# Side-chain swaps in a nanobody against Protein C10

The target is Protein C10 from Neoptera, possibly a single domain of it.

Target sequence: MSYLANFNNENAKQILMDIIRCVNQPENSKKLSEAKASAGKEMILMMQHVFPLVMQLQLDVIKGHGFPGNREGLVQFSQLIREMERDDMEIARLRSQIRAIYLPPIAINTTNDILI

Starting nanobody, with each chain numbered sequentially: EVQLVESGGGVVQPGGSLRLSCAASGFTVSSYFMYWYRQAAGIERELIASIVKDGIALYVKSVKGRFTISRDNSENTMYLQMNSLRAEDTGLYYCAKDDSDDELLGFYPSPEYLYWGQGTLVTVSS

A model of the two together, with the target as the first chain:
């Protein structure tokens, strides 16, 4: 509610940068690396074991900025960011950086495989 | 209102093929992470395949190479082509939709956040 009324592009950029900083903190980076190693190159295991860690770190950050600290709050944040990135290339670039932390470039197999 | 309707299930002999359909309404199939699950009698639903927002298909090892997930945006329908069917593929097959359309959210199949169809039965027996 109040977070929506005062939300602007500068707030969005700060939150996105805070997410990147949070993911890159040594303890979090270690947990993420271990989860990726455990999942190997199997995308289903990535979805089950890696992605939830990244989601929780995002939840922790947005909660500190006044969003609900749950999945619905992150959905609301993501929707605001998606609207803003249409006209703000820096926001789009920061979102791309966050995606790249846990989902590296994917080679599409013409049959049915994902290569990470 | 999000709705998912599975069809195409039936009885087939081992080695046979079936194509399942998941007709969607209330959203665009190409905009969301979508999944196929199956449920054998007395067992929890298990994820078997997914198609992510970019159209990239993911499979569990037990179906990889035999099953192909795809979608037709003009019909707003997701498909599961099942070839070389085995008795252990017998079960109730569900399609499911993620409640979000954004990779930023950490794409993962959490049952409490999925929208489910009613299921379509596949029986593989001689």
């Amino acid at each position: 509610m109040s977070y929506l009324a005062n939300f602007n592009n500068e707030n969005a950029k700060q939150i996105l940068m805070d997410i990147i900083r949070c993911v890159n903190q040594p303890e979090n980076s270690k947990k993420l690396s271990e989860a990726k190693a455990s999942a190997g190159k199997e995308m289903i295991l990535m979805m089950q074991h890696v992605f939830p860690l990244v989601m929780q770190l995002q939840l922790d950050v947005i909660k500190g900025h006044g969003f609900p600290g749950n999945r619905e709050g992150l959905v609301q944040f993501s929707q605001l960011i998606r609207e803003m990135e249409r006209d703000d290339m820096e926001i789009a670039r920061l979102r791309s950086q966050i995606r790249a932390i846990y989902l590296p470039p994917i080679a599409i197999n013409t049959t049915n495989d994902i290569l990470i | 209102e999000v709705q998912l309707v599975e069809s195409g299930g039936g009885v087939v002999q081992p080695g046979g093929s079936l194509r399942l359909s998941c007709a969607a309404s209330g959203f665009t199939v190409s905009s969301y992470f979508m999944y196929w699950y199956r449920q054998a009698a007395g067992i929890e639903r298990e994820l078997i395949a997914s198609i992510v927002k970019d159209g990239i298909a993911l499979y569990v090892k037990s179906v990889k190479g035999r099953f192909t997930i795809s979608r037709d945006n003009s019909e707003n329908t997701m498909y599961l082509q099942m070839n070389s069917l085995r008795a252990e593929d017998t079960g109730l097959y569900y399609c499911a939709k993620d409640d979000s359309d954004d990779e930023l959210l950490g794409f993962y199949p959490s049952p409490e956040y999925l929208y489910w169809g009613q299921g379509t039965l596949v029986t593989v027996s001689s």

All structures and binding effects here are computed estimates that only experiments could confirm.

## Step 1

The swaps D99T, L105I and Y108E alter CDR3 of the starting nanobody, which cannot be placed reliably on the target. True or false: the variant and the start bind about equally?

Prediction: False; the variant is expected to bind worse. Its placement is also uncertain, so contacts offer no explanation. The start remains the incumbent, the best design so far.

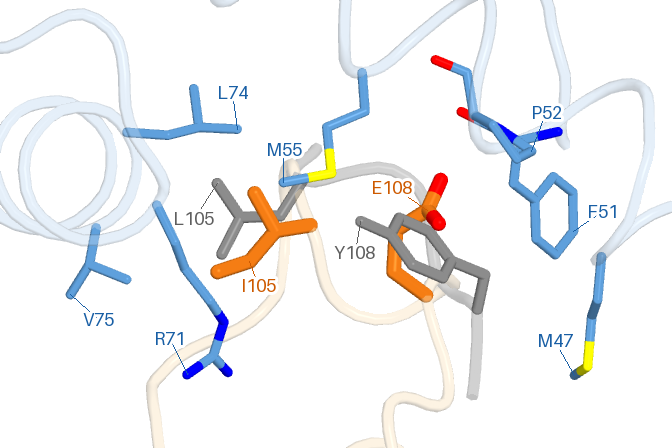
L105I and Y108E with target M55, R71 and V75, showing old side chains in gray, new ones in orange and target residues in blue. Only one of the repeated predictions is pictured each time, with dashes for its possible hydrogen bonds; the discussion ignores those that don't recur across predictions.

## Step 2

L58V in CDR2 and Y108F in CDR3 replace residues whose contacts are unknown. Should this pair be a priority when choosing binders to make?

Prediction: Yes; predicted binding rises greatly, and this becomes the incumbent. V58 rests against target M47, while F108 meets target M47, F51 and M55 and hydrogen-bonds through its backbone to R71. Both plausibly suit this nonpolar patch, but their contributions cannot be separated.

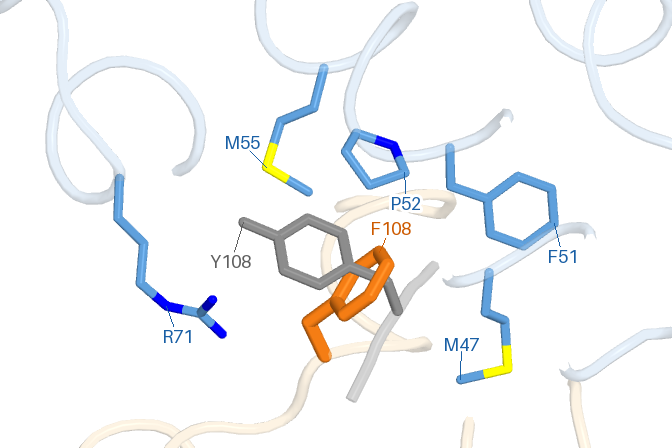
Y108F with target M47, F51, M55 and R71.

## Step 3

I56R in CDR2 joins D98S and F108Y in CDR3. I56 touches target M43, D98 has no lasting partner, and F108 lies on the nonpolar patch. Is binding lost?

Prediction: No, modelled binding improves, and all three swaps carry forward. The nanobody repositions: R56 meets target I108, and Y108 meets target P52 and M55 while keeping its backbone bond. Binder D99 gains a salt bridge to target R71 and binder V60 reaches target I44, which may outweigh lost polar contacts with target S78, R95 and R99.

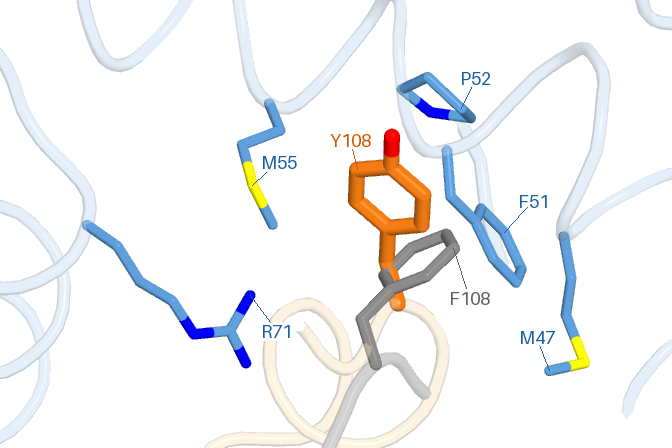
F108Y with target F51, P52, M55 and R71.

## Step 4

A57V alters a CDR2 residue that grazes target I114, and D102L a CDR3 residue lying against target S78. In brief, what is the expected effect?

Prediction: They are expected to diminish binding sharply. L102 adds contact with target V75, but the nanobody shifts, binder L105 and Y108 lose their backbone bonds to target R71, and binder R56 nears the likewise positive target R99. Those costs probably exceed any packing gain.

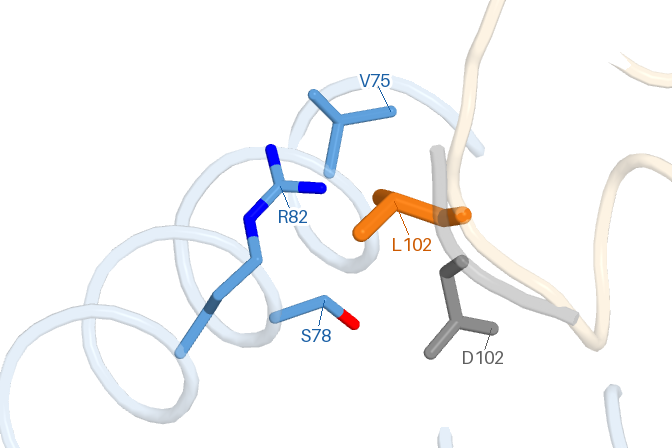
D102L with target V75, S78 and R82.

## Step 5

In CDR3, D99 lies against target R71 and forms a salt bridge with it. Could D99H give a tighter hold?

Prediction: No, a much looser hold is predicted. H99 finds no stable partner, and binder S100 leaves target V75. A mostly neutral histidine is probably a poor substitute for a carboxylate beside arginine.

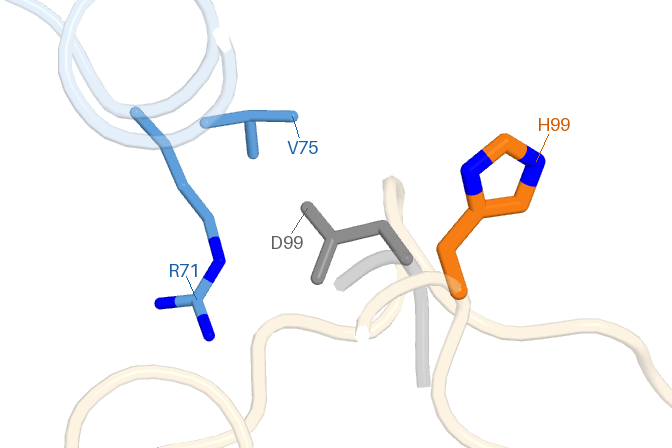
D99H with target R71 and V75.

## Step 6

Within CDR3, F107 touches target M43, F51 and L103, and Y113 touches target R71. What happens when the binder carries F107N and Y113D?

Prediction: Computed binding deteriorates severely. In a shifted arrangement, N107 retains only target F51, while D113 still touches target R71. Removing an aromatic ring from a greasy surface is a likely cause, though Y113D may contribute.

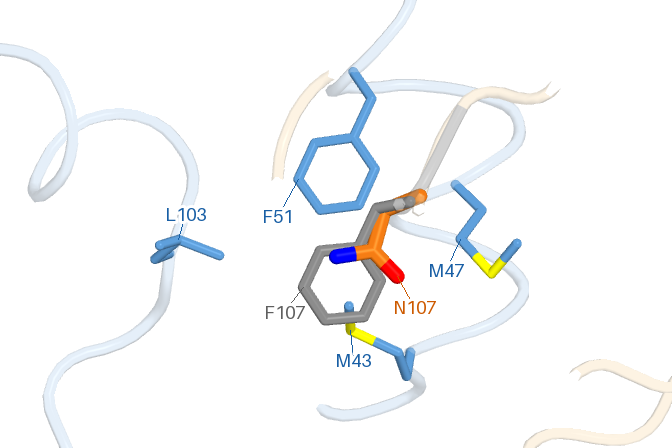
F107N with target M43, M47, F51 and L103.

## Step 7

V58S replaces a CDR2 residue resting on target M43 and M47, and D102I replaces the CDR3 aspartate beside target S78. True or false: this variant and the incumbent bind about equally?

Prediction: False; the variant is predicted to bind far worse. S58 touches target M43 and I44, and I102 stays by target S78, but the nanobody moves and CDR3 loses packing against target F51, R71 and V75. Either a polar residue at 58 or a nonpolar one at 102 could be the mismatch.

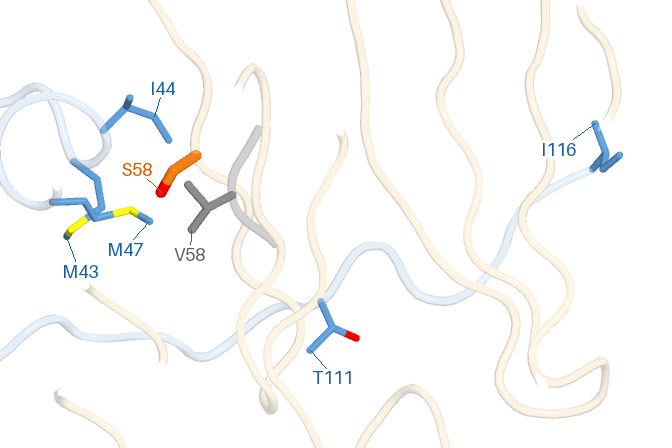
V58S with target M43, I44 and M47.

## Step 8

Y108 in CDR3 covers target P52 and M55, with its backbone bonded to target R71. Does Y108Q deserve priority?

Prediction: No, deprioritize it; predicted binding falls steeply. Q108 keeps only target M55, and binder S100, F107 and S110 lose contacts as the nanobody shifts. The ring probably both covers nonpolar surface and positions the loop for its backbone bond.

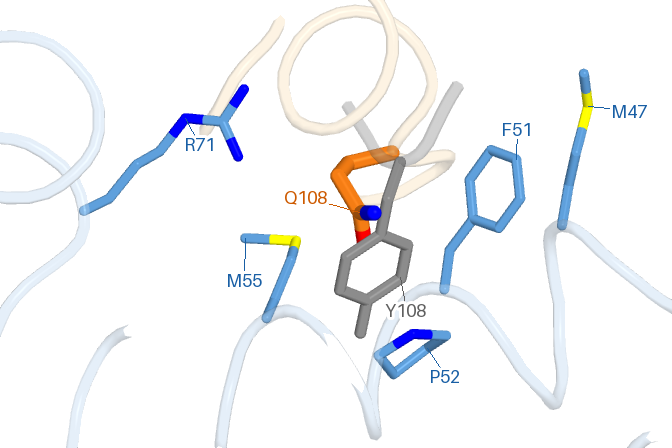
Y108Q with target P52, M55 and R71.

## Step 9

L104 in CDR3 sits among target F51, V54, M55 and Y102. Is binding lost with L104D?

Prediction: No, a gain is predicted, making this the incumbent. The nanobody resettles with D104 still touching target M55, now forming a salt bridge to target R99 and a hydrogen bond to target Y102. Binder D102 also bonds to target S78. This position apparently borders a basic region, where charge pairing can be worth more than leucine's packing.

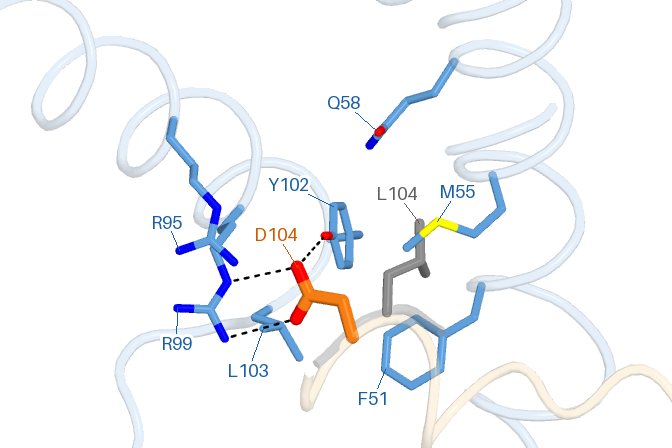
L104D with target F51, M55, R99 and Y102.

## Step 10

In CDR3, F107 nestles against target M43, M47 and F51, while P109 brushes target M47 and R71. What effect is expected from F107Y with P109W?

Prediction: They are expected to diminish binding greatly. Y107 adds target L103 and W109 leans on target M47, but despite some gains elsewhere, binder V58, S110 and Y113 lose contacts. Extra bulk, or the loss of proline's rigidity, may disturb neighboring residues.

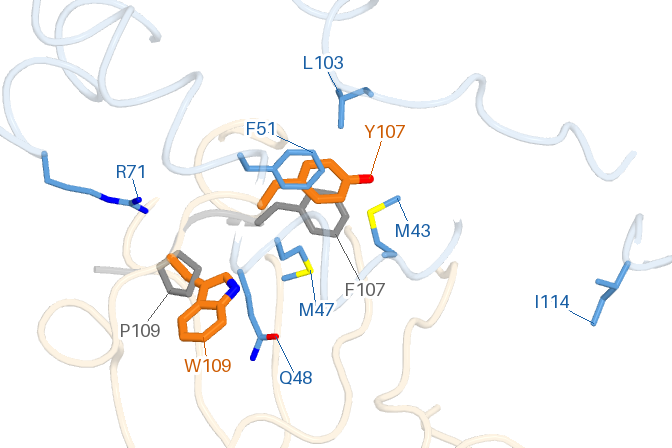
F107Y and P109W with target M43, M47, F51 and L103.

## Step 11

S98 in CDR3 only skims target R71, whereas E103 in the same loop forms a salt bridge with target R99. Could S98D and E103T tighten the hold?

Prediction: No, the modelled hold is far looser. The variant has no reliable placement, so its contacts are unknown. Threonine cannot keep the salt bridge, which may matter, but neither swap is tested alone.

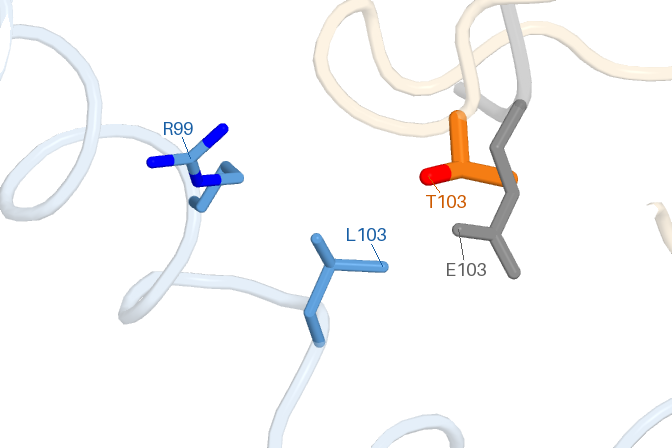
E103T with target R99 and L103.

## Step 12

R56 in CDR2 lies along target I108 and I114. D102 in CDR3 hydrogen-bonds to target S78, touches R82 and pairs with R95. What happens with R56N and D102N?

Prediction: Binding is expected to deteriorate markedly. N56 touches target N109 instead, and N102 merely rests against target S78. Shortening one side chain and neutralizing the other probably cost more than new contacts elsewhere repay.

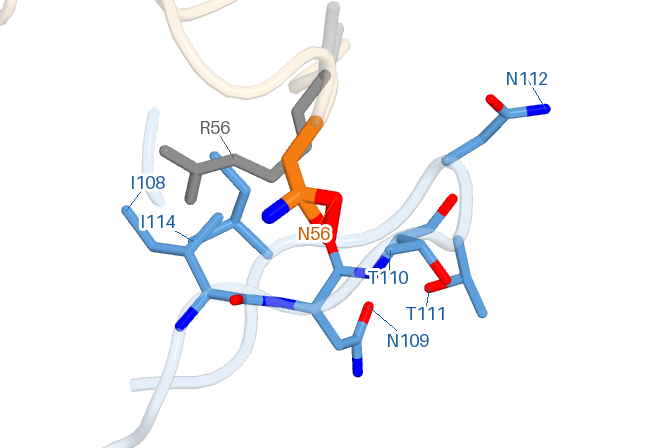
R56N with target I108, N109 and I114.

## Step 13

R56F replaces the CDR2 arginine on target I108 and I114, and E103Y replaces a CDR3 partner of target R99. True or false: binding roughly matches the incumbent's?

Prediction: False; computed binding is worse. F56 has no consistent contact, and Y103 meets target D113 as the nanobody shifts. Binder D102 now pairs with target R99, apparently without making up for the losses.

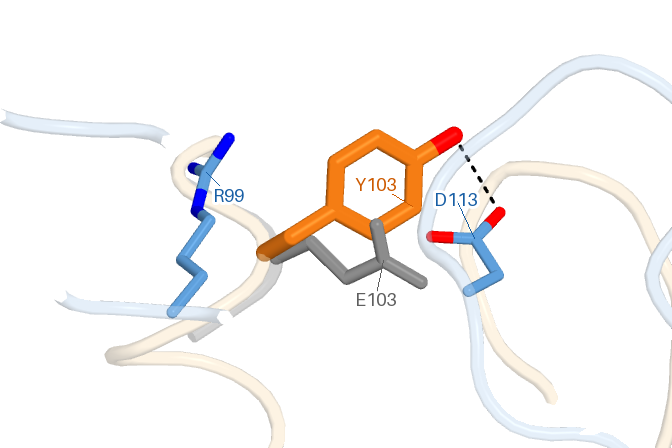
E103Y with target R99 and D113.

## Step 14

S110 in CDR3 sits against target R71. Should S110L be prioritized?

Prediction: Yes; predicted binding rises, and the variant takes over as incumbent. L110 still touches target R71, perhaps covering the arginine's hydrocarbon stem better. In CDR2, V52 reaches target I114, R56 adds target I106, and A57 gains a backbone hydrogen bond with target I114, so part of the benefit may be indirect.

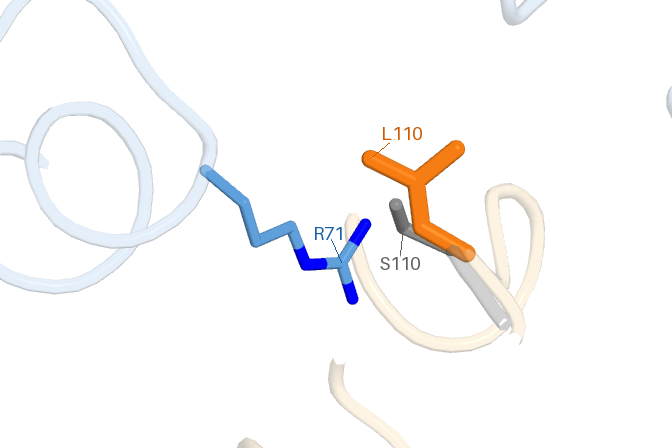
S110L with target R71.

## Step 15

V52 in CDR2 touches target I114. In CDR3, S98 grazes target R71 and L110 lies against it. Is binding lost with V52I, S98N and L110F?

Prediction: Yes, modelled binding declines. I52 and F110 keep the same partners and N98 adds a hydrogen bond to target R71, yet binder L105 loses target M55. The larger side chains may cause crowding, but the contacts do not clearly explain the result.

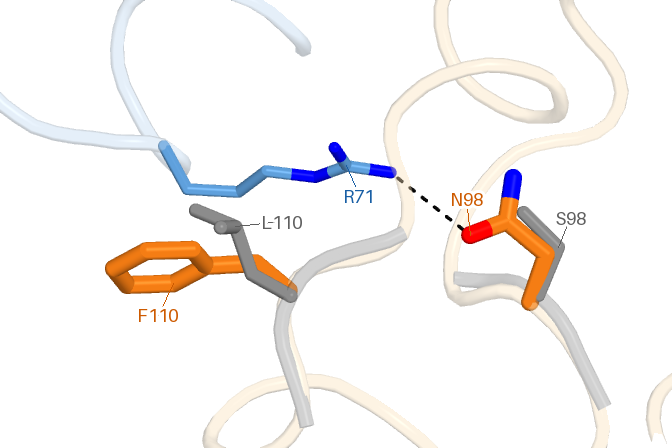
L110F and S98N with target R71.

## Step 16

In CDR2, R56 spans target I106, I108 and I114, and Y59 touches target D113. Briefly, how should R56Q with Y59K affect binding?

Prediction: They are expected to diminish it. Q56 moves to target T111 and K59 to target L115, while binder A57 loses its backbone bonds with target N112 and I114. One or both original side chains probably help align CDR2 with the target's strand.

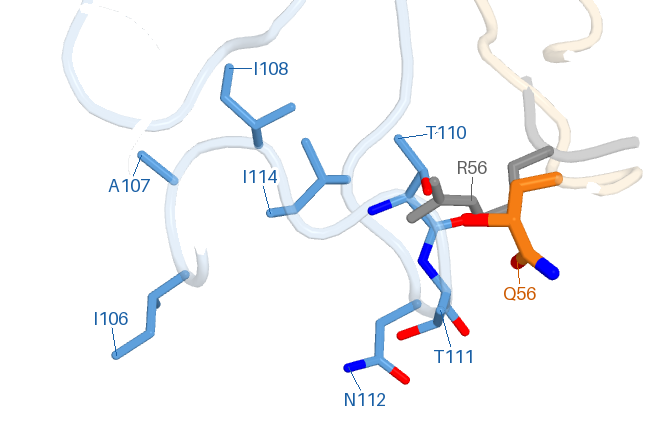
R56Q with target I106, I108, T111 and I114.

## Step 17

S100 in CDR3 makes only glancing contact with target V75. Could S100M give a tighter hold?

Prediction: No, the predicted hold is far looser, and the nanobody can no longer be placed with confidence. There may be too little room for methionine beside the target helix, though no contacts are available to confirm this.

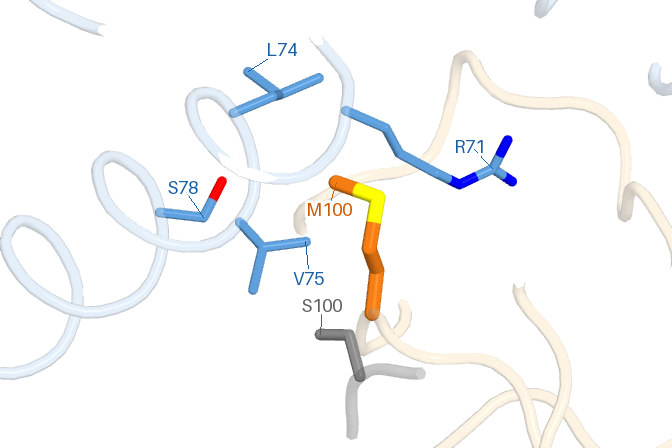
S100M with target R71, L74, V75 and S78.

## Step 18

D101 in CDR3 forms a salt bridge with target R82. What happens when the binder carries D101W?

Prediction: Computed binding deteriorates badly. W101 rests on target Q79, and although binder D102 and D104 gain salt bridges, CDR2 loses contacts with target M47 and I114. A small acid seems to suit this spot better than a bulky ring.

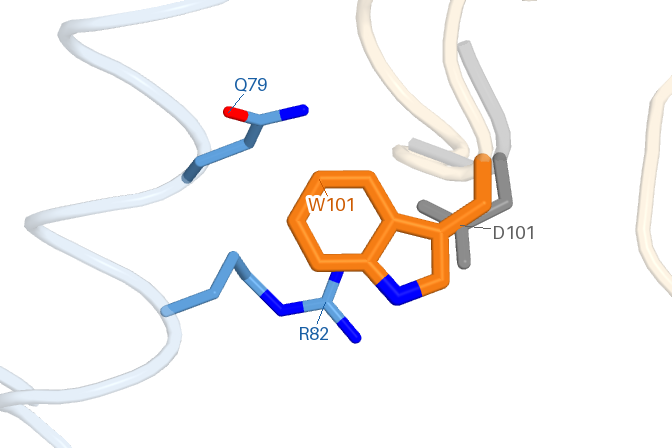
D101W with target Q79 and R82.

## The overall best design

The step 14 variant ranks highest, with a confidently modelled interface and far better predicted binding than the start. It carries I56R, L58V, D98S, L104D and S110L, with position 108 back at tyrosine.

Final sequence: EVQLVESGGGVVQPGGSLRLSCAASGFTVSSYFMYWYRQAAGIERELIASIVKDGRAVYVKSVKGRFTISRDNSENTMYLQMNSLRAEDTGLYYCAKSDSDDEDLGFYPLPEYLYWGQGTLVTVSS

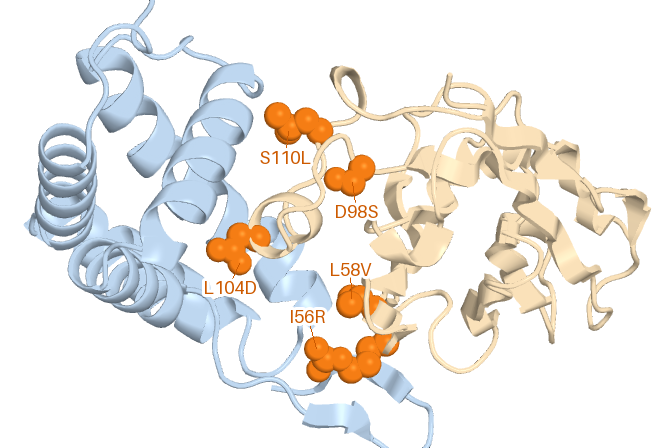
The final complex, with the target in pale blue, the binder in pale orange and side chains that differ from the start as orange spheres.

## What this target wants

The predictions favor an acidic CDR3 facing the target's arginines: binder D99 pairs with R71, D101 with R82, D102 with R95, and E103 and D104 with R99. Single swaps support the acids at 99, 101 and 104, while the evidence for 102 and 103 comes from combinations.

They also favor nonpolar coverage of target M43, M47, F51, P52 and M55, supplied by binder V58, L105, F107 and P109 and an aromatic ring at 108. Leucine at 110 suits target R71. In CDR2, a long arginine at 56 lies over the target's isoleucines, while the backbone of A57 pairs with target N112 and I114.

The predictions argue against removing those acids, putting methionine at 100, or trading the rings at 107 and 108 for polar amides. They also disfavor swaps that gain a local contact at the expense of the backbone bonds to target R71 or the target's strand.